# Designing a nanobody against ribonuclease VapC

The target is the bacterial ribonuclease VapC: MIHLDTSFLIGALARGSPEDRKLREWLGASEHLGMSAIAWAEFLCGPIDKSVLKLATGIIRRRSSFAEEQAIIAARLFNESGRQRGTFVDCMIAATALSEGALIATSNVSDFRRFEPFGLKMAPC

The starting nanobody, numbered sequentially along its chain, is: QLQLVESGGGLVQAGGSMRLSCAASRNVFSYVVGWHRQAPGKQRELVAKILIDSTNYADSVKGRFTISRDNTKNTVYLQMNSLKVEDTAVYYCAARRFGRSRYYWGQGTQVTVSS

Computed backbone of the complex, before any changes:
């Protein structure tokens, strides 16, 4: 399973982008695509057309819940990666992927590499 | 690290037009990209911003300035028409991830409008 973060999904809306091409490749290979509910909520806060929302909803088959298990992992990620201000949303997204053993796909690879020491794995892009 | 490089500034007569360019080192379609300006002795102010296809403008430039992008060139533009002397400023390109607060800034480009 591959979890998309918000940046990757928005990037894929640009026709011909690296994110668009990679998403099409994964769909063609019948990859299982998901997102944390946190990343999905962030996406829903953007200026996204209704038709795009319908398409994304169908493509992202799993929108994974953020419950106490994910909260514990997110807090551990934040506390052990330096407690940097403004990183907690990324901690929550990473924690959800970790709780499901999923790879993360992001346009902001450097921001998520801080979680690799804790077992987070990047999707090949 | 996202890098932003502005170009296109210079001297222009009042009533004239000018286009600024902001070349990004990577795809910024998922970023909020904006133009800010700082006139001498004033605070830096937002002029225009774009996210996906949504645009927003300061009241002082509505109807005169247009922000746009070319995703094939990773470039965001500011088309400035009907320029006034009060538009004289250093113009900065800025970008941040949607939903985040950290800004990446260019070095700025001078725009001077002469009467």
């Amino acid at each position: 399973m591959i979890h998309l973060d918000t940046s990757f999904l928005i990037g894929a809306l640009a026709r011909g982008s690296p994110e668009d091409r990679k998403l099409r490749e994964w769909l063609g290979a019948s990859e299982h695509l998901g997102m944390s509910a946190i990343a999905w909520a962030e996406f829903l806060c953007g200026p996204i057309d209704k038709s795009v929302l319908k398409l994304a909803t169908g493509i992202i088959r799993r929108r994974s819940s953020f419950a106490e298990e994910q909260a514990i992992i997110a807090a551990r990620l934040f506390n052990e990666s330096g407690r940097q201000r403004g990183t907690f949303v990324d901690c929550m997204i990473a924690a959800t992927a970790l709780s499901e053993g999923a790879l993360i796909a992001t346009s902001n690879v450097s921001d998520f590499r801080r979680f690799e020491p804790f077992g987070l794995k990047m999707a090949p892009c | 690290q996202l890098q932003l490089v502005e170009s296109g500034g210079g001297l222009v007569q009042a009533g004239g037009s000018m286009r600024l360019s902001c070349a990004a080192s990577r795809n910024v379609f998922s970023y909020v990209v904006g133009w800010h300006r700082q006139a001498p002795g004033k605070q830096r102010e937002l002029v225009a911003k774009i996210l996906i296809d949504s645009t927003n403008y300061a009241d002082s430039v509505k109807g005169r300035f247009t922000i746009s992008r070319d995703n094939t060139k990773n470039t965001v533009y500011l088309q400035m028409n009907s320029l006034k002397v009060e538009d004289t400023a250093v113009y900065y390109c800025a970008a941040r991830r949607f939903g985040r607060s950290r800004y990446y800034w260019g070095q700025g480009t001078q725009v001077t409008v002469s009467s």

Every structure and outcome here is a computed prediction, and none comes from an experiment.

## The acidic patch

For predicted binding to the target, is the nanobody with R26L and R97L an upgrade or a downgrade? A large downgrade. In the starting binder, R97 in CDR3 forms salt bridges with target D5, D90 and D111 and rests against N108, while R26 in CDR1 hydrogen-bonds to the backbone of target S107. Leucine offers neither charge nor side-chain hydrogen bonds, and the candidate cannot be placed reliably on the target. Either loss could matter. The starting design remains the incumbent, the best so far.

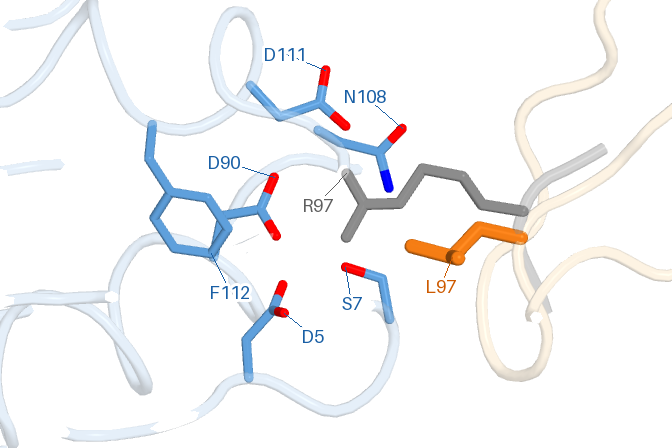
R97L is shown near target D5, D90, N108 and D111, with the old side chain gray, the new one orange and target residues blue. These views use one predicted model apiece and draw its polar contacts as dashes; the text counts only contacts that most of the models share.

Do I52Y and R97K leave predicted binding unchanged? No, it falls sharply. Binder I52 in CDR2 lies against target I10 and P47, where tyrosine may be too bulky. Lysine keeps the charge of R97 but lacks the broad guanidinium group that can span neighboring carboxylates. With no trustworthy model of this complex, both explanations remain inferences, and neither replacement is kept.

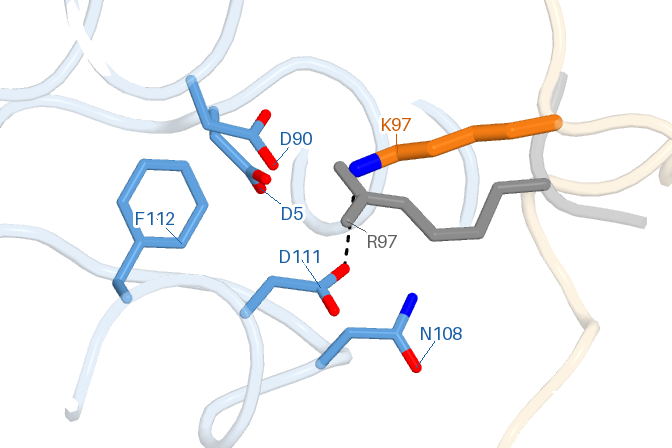
R97K is shown among target D5, D90, N108, D111 and F112.

## Around the target's P47 loop

Do S54E and F98Y leave modelled binding intact? Yes, essentially untouched. Binder E54 touches target P47, as serine does. Binder F98 lies against target E42, C45 and G46; tyrosine gives up C45, reaches T6, I10 and F43, and hydrogen-bonds to the backbones of F43 and G46. Elsewhere, binder F29 gains target G11 and binder R100 leans on E42, while binder I52 loses P47. A busier interface need not be a better one, and the incumbent stays.

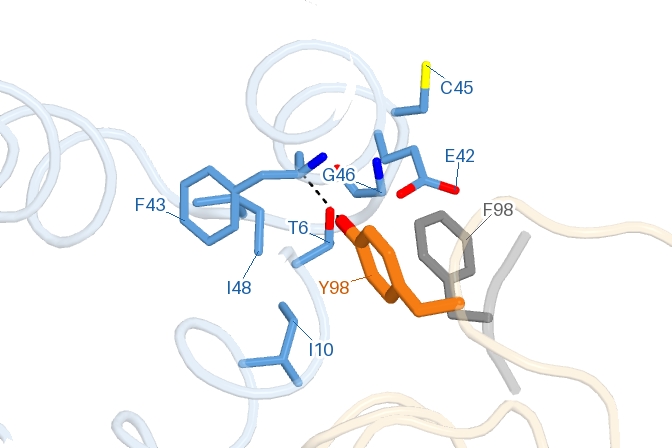
F98Y is shown with target T6, I10, E42, F43, C45 and G46.

What does L51F together with S54E do to predicted binding? It enhances it. Binder L51 touches only target P47, whereas the larger phenylalanine ring reaches I10 too, plausibly covering more nonpolar surface. Binder E54 stays against P47, and binder N27 gains a hydrogen bond to target E19. The ring is a tempting explanation, but this candidate does not isolate it. Both replacements enter the new incumbent.

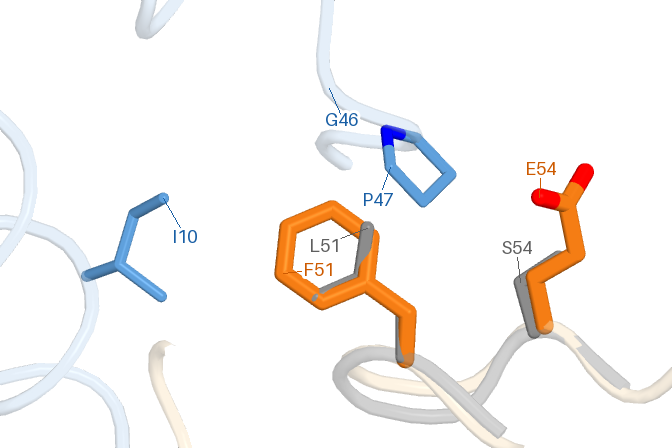
L51F and S54E are shown beside target I10, G46 and P47.

## Where CDR1 and CDR3 meet the target

Does predicted binding get worse or better with S30Y and F98K? Much worse, most likely. The binder's small S30 fits against target S7 and I10, where a tyrosine could crowd the helix. At binder position 98, lysine puts a flexible, charged chain where a ring covers target C45 and G46. No dependable arrangement of the complex emerges to separate these possibilities, and the pair is dropped.

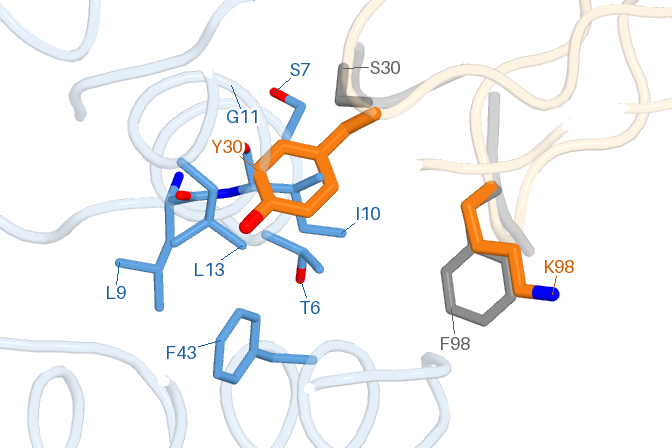
The S30Y and F98K variant is laid onto the earlier design's pose, near target S7, I10, G11 and F43.

Is the candidate with F29V and R97S an upgrade or a downgrade in computed binding? A steep downgrade. Binder F29 covers I10, L13 and A14 on a target helix, and the shorter valine misses L13. Binder S97 hydrogen-bonds to target N108 but forfeits arginine's salt bridges to D90 and D111. A hydrogen bond from binder R26 to N108 also goes. Nonpolar coverage and charge pairing shrink together, and the incumbent holds.

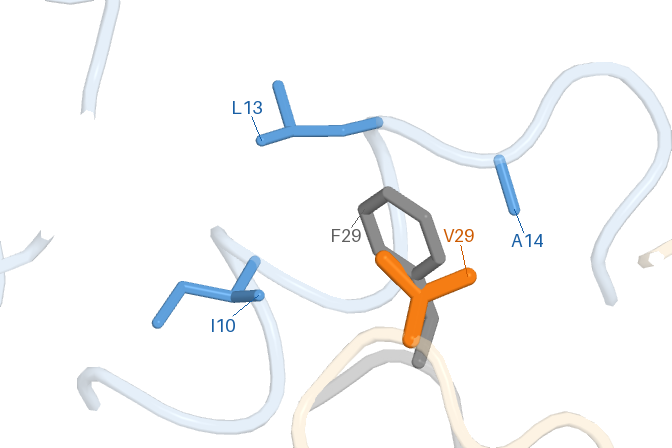
F29V is shown against target I10, L13 and A14.

Does G99L leave expected binding unchanged? No, it goes up. Glycine at this CDR3 position only grazes target E42, while leucine settles against both E42 and C45. Even a glutamate has a nonpolar stretch behind its charged tip, so leucine probably fills useful space. This replacement comes alone and earns the credit, joining F51 and E54 in the incumbent.

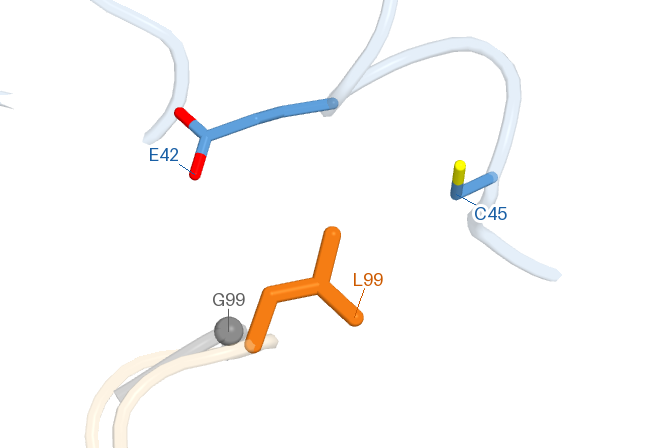
G99L is shown next to target E42 and C45.

Do F29Y and R97H leave predicted binding intact? No, they impair it severely. Binder Y29 keeps the contacts with target I10, L13 and A14. Histidine at 97, shorter than arginine and mostly uncharged at neutral pH, loses the bridges to target D90 and D111 and merely brushes E42. Target I10 also trades binder F51 for F98. The missing bridges look the likelier cause, although the new hydroxyl cannot be cleared of blame. Neither replacement survives.

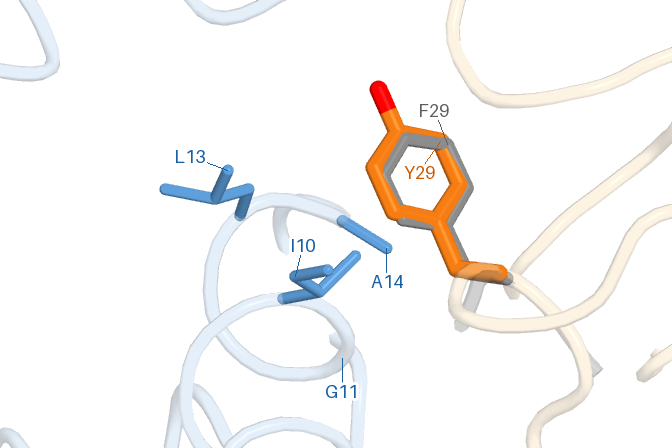
F29Y is shown with target I10, G11, L13 and A14.

What do R97N and F98W do to modelled binding? They weaken it greatly. Binder W98 meets the same target residues as phenylalanine, C45 and G46, so its larger ring finds no new partner. Binder N97 has only a glancing contact with target N108 and no salt bridges. A side chain that is polar but neutral seems a poor substitute for arginine here, and the incumbent is unchanged.

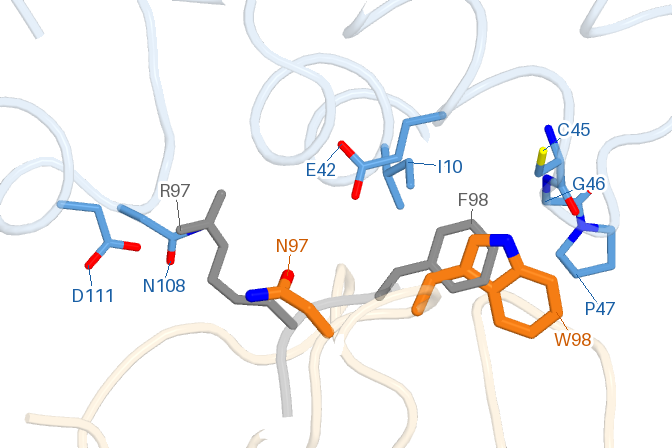
F98W and R97N are shown with target C45, G46, N108 and D111.

Can you tell me whether predicted binding gets worse or better with F29M? Better, most likely. Methionine preserves the ring's contacts with target I10, L13 and A14 and adds G11. A glycine leaves a shallow dip in a helix surface, and a flexible nonpolar chain may follow it more closely than a rigid ring. The incumbent now carries M29, F51, E54 and L99.

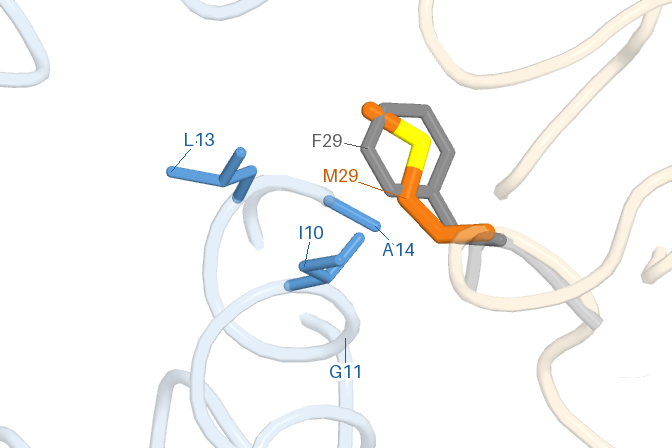
F29M is shown along target I10, G11, L13 and A14.

Is M29D an upgrade or a downgrade for expected binding? A major downgrade. Aspartate gives up methionine's hold on target I10, G11, L13 and A14 and brings a negative charge close to target E19. Binder R26 and N27 lose their hydrogen bonds to the target backbone, and the binder's framework residue N71 leaves A14. Repulsion and lost nonpolar contact probably unsettle the loop, so M29 stays.

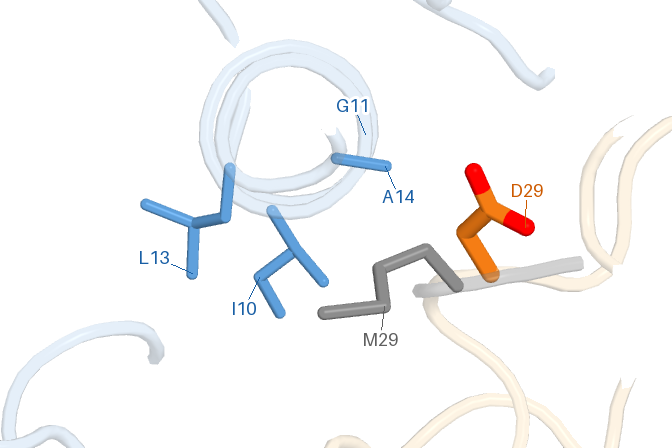
M29D is shown beside target I10, G11, L13 and A14.

## Across the binder's loops

Do F51L and L99N leave computed binding unchanged? No, it goes down. Back at leucine, binder position 51 keeps target P47 but loses I10. Asparagine at 99 keeps target E42 but loses C45. Binder F98 picks up E42, while binder M29 slips off G11. Both replacements reduce nonpolar coverage, which plausibly explains the decline, though their shares are unknown. The incumbent keeps F51 and L99.

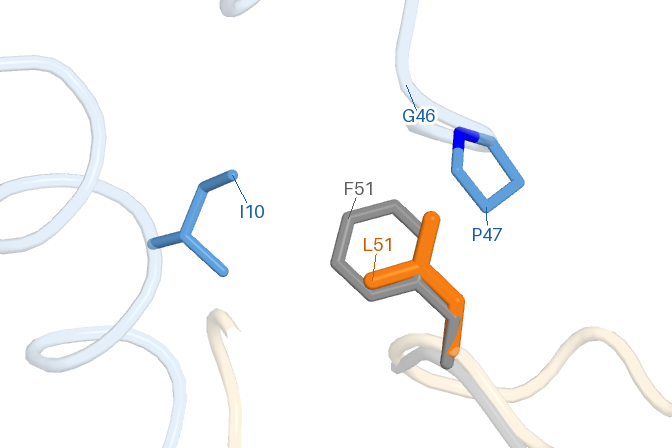
F51L is shown near target I10, G46 and P47.

Does predicted binding survive S30I and R97L intact? No, it is impaired. Binder I30 touches target S7 but no longer I10, and binder L97 rests on N108 without bridging to D90 or D111. Binder M29 also loses target G11, and binder Y31 its hydrogen bond to N108. The drop is clear but smaller than in the earlier candidates lacking R97, a difference the contacts do not explain. The pair is set aside.

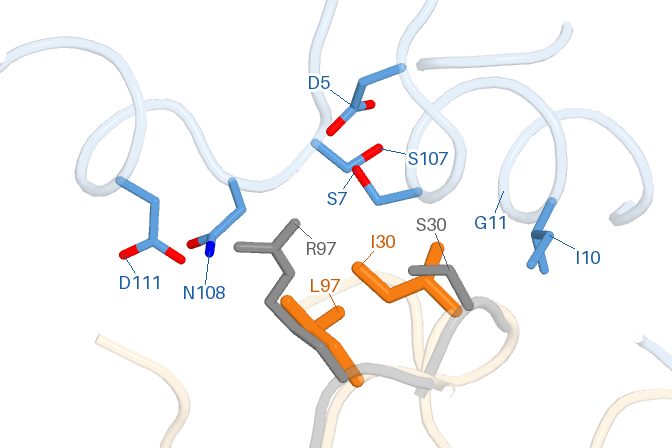
R97L and S30I are shown with target D5, S7, I10, N108 and D111.

What does M29E do to expected binding? It impairs it heavily. Glutamate approaches methionine in length, yet it retains only target A14, abandoning I10, G11 and L13. Binder N27 also loses its hydrogen bond to the G11 backbone. Length apparently cannot make up for a negative charge on this nonpolar face, and the incumbent keeps methionine.

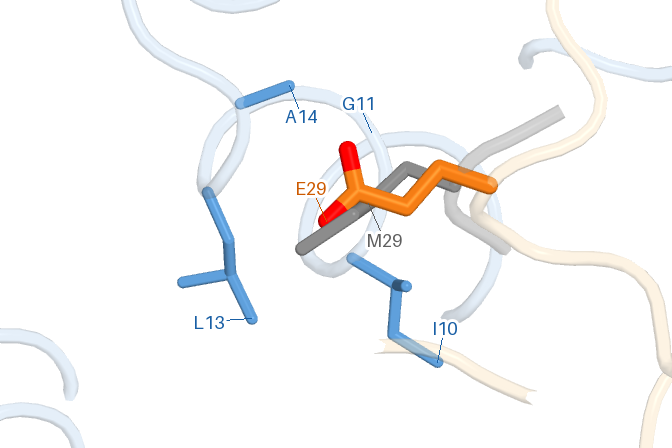
M29E is shown against target I10, G11, L13 and A14.

Would you expect modelled binding to get worse or better with Y31W and Y104F? Far worse, most likely. Binder W31 still hydrogen-bonds to target N108, and position 104 gives up only a faint contact with target D111. Those local changes hardly explain the result. However, binder M29 loses target I10 and L13, and binder N27 its bond to G11, suggesting that CDR1 shifts. Either replacement could be responsible, and both tyrosines stay.

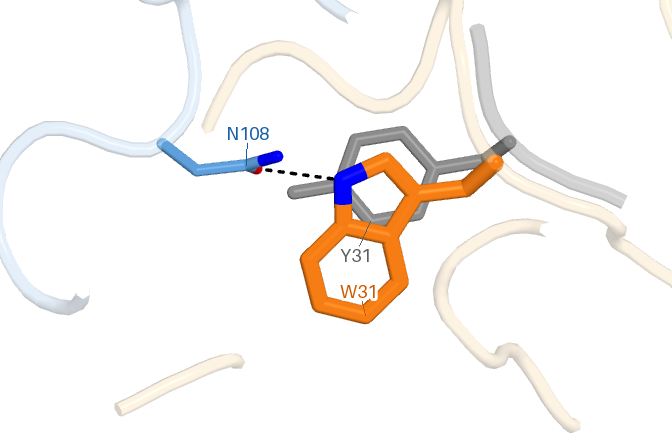
Y31W is shown next to target N108.

Is the combination of M29F and E54G a predicted upgrade or downgrade for binding? A large downgrade. Restoring phenylalanine keeps target I10, L13 and A14 but loses G11, while glycine at 54 lets go of target P47. Binder N27 loses its bond to G11, and binder N71 its contact with A14. Undoing the methionine gain probably explains part of the fall, and glycine may add to it by loosening CDR2. The incumbent stands.

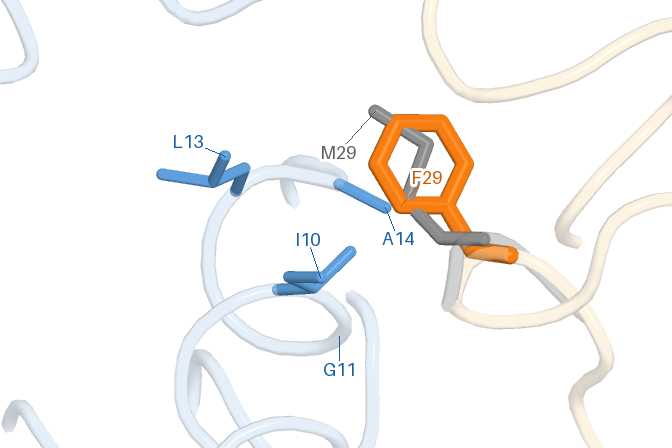
M29F is shown with target I10, G11, L13 and A14.

Does R97G leave predicted binding unchanged? No, it drops steeply. Glycine removes the side chain that bridges target D90 and D111 and lies against N108, and the binder's placement becomes uncertain. Because this replacement comes alone, it shows that R97 itself matters in the model. Added flexibility may contribute, but lost arginine contacts fit every candidate tried at this position. R97 is retained.

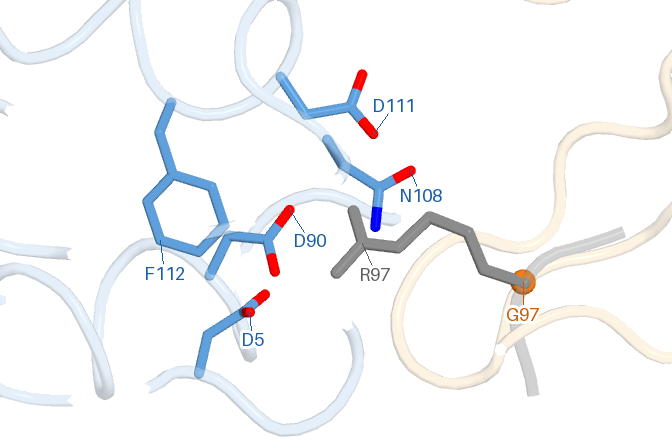
The R97G variant is laid onto the earlier design's pose, near target D5, D90, N108 and D111.

## The whole interface

The best design overall carries F29M, L51F, S54E and G99L, and is predicted to bind far better than the start, with a confidently modelled interface. Its sequence is: QLQLVESGGGLVQAGGSMRLSCAASRNVMSYVVGWHRQAPGKQRELVAKIFIDETNYADSVKGRFTISRDNTKNTVYLQMNSLKVEDTAVYYCAARRFLRSRYYWGQGTQVTVSS

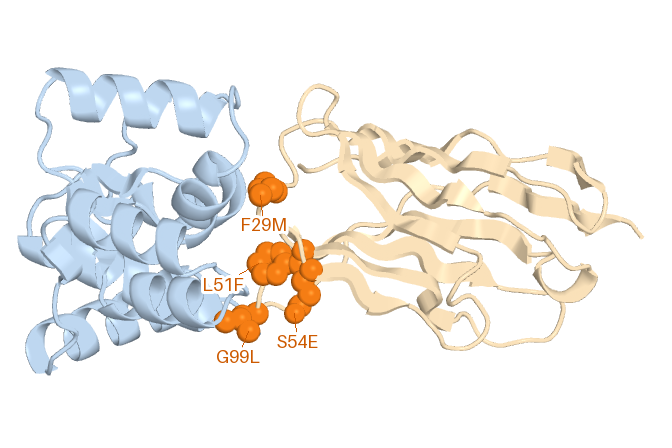
The final complex has the target in pale blue and the binder in pale orange, with the side chains from F29M, L51F, S54E and G99L as orange spheres.

So what does VapC want from a binder? At its acidic patch, the predictions favor arginine at binder position 97, paired with target D90 and D111. Every candidate that replaces it fares worse, even the one with lysine. Binder R100 bridges to target E42 and D90, and binder R102 to D111, although neither is tested by replacement.

Along the target helix from I10 to A14, the predictions favor a long, flexible, nonpolar side chain at binder position 29, with methionine ahead of phenylalanine. They also favor leucine at 99, against target E42 and C45. The evidence elsewhere comes from paired replacements and is less direct: it supports binder F51 and I52 over target I10 and P47, binder E54 beside P47, and phenylalanine or tyrosine at 98 by target G46.

Above all, the predictions advise against removing R97 or putting an acidic residue at 29. More tentatively, they discourage extra bulk at binder positions 30, 31 and 52, glycine at 54, lysine at 98 and asparagine at 99.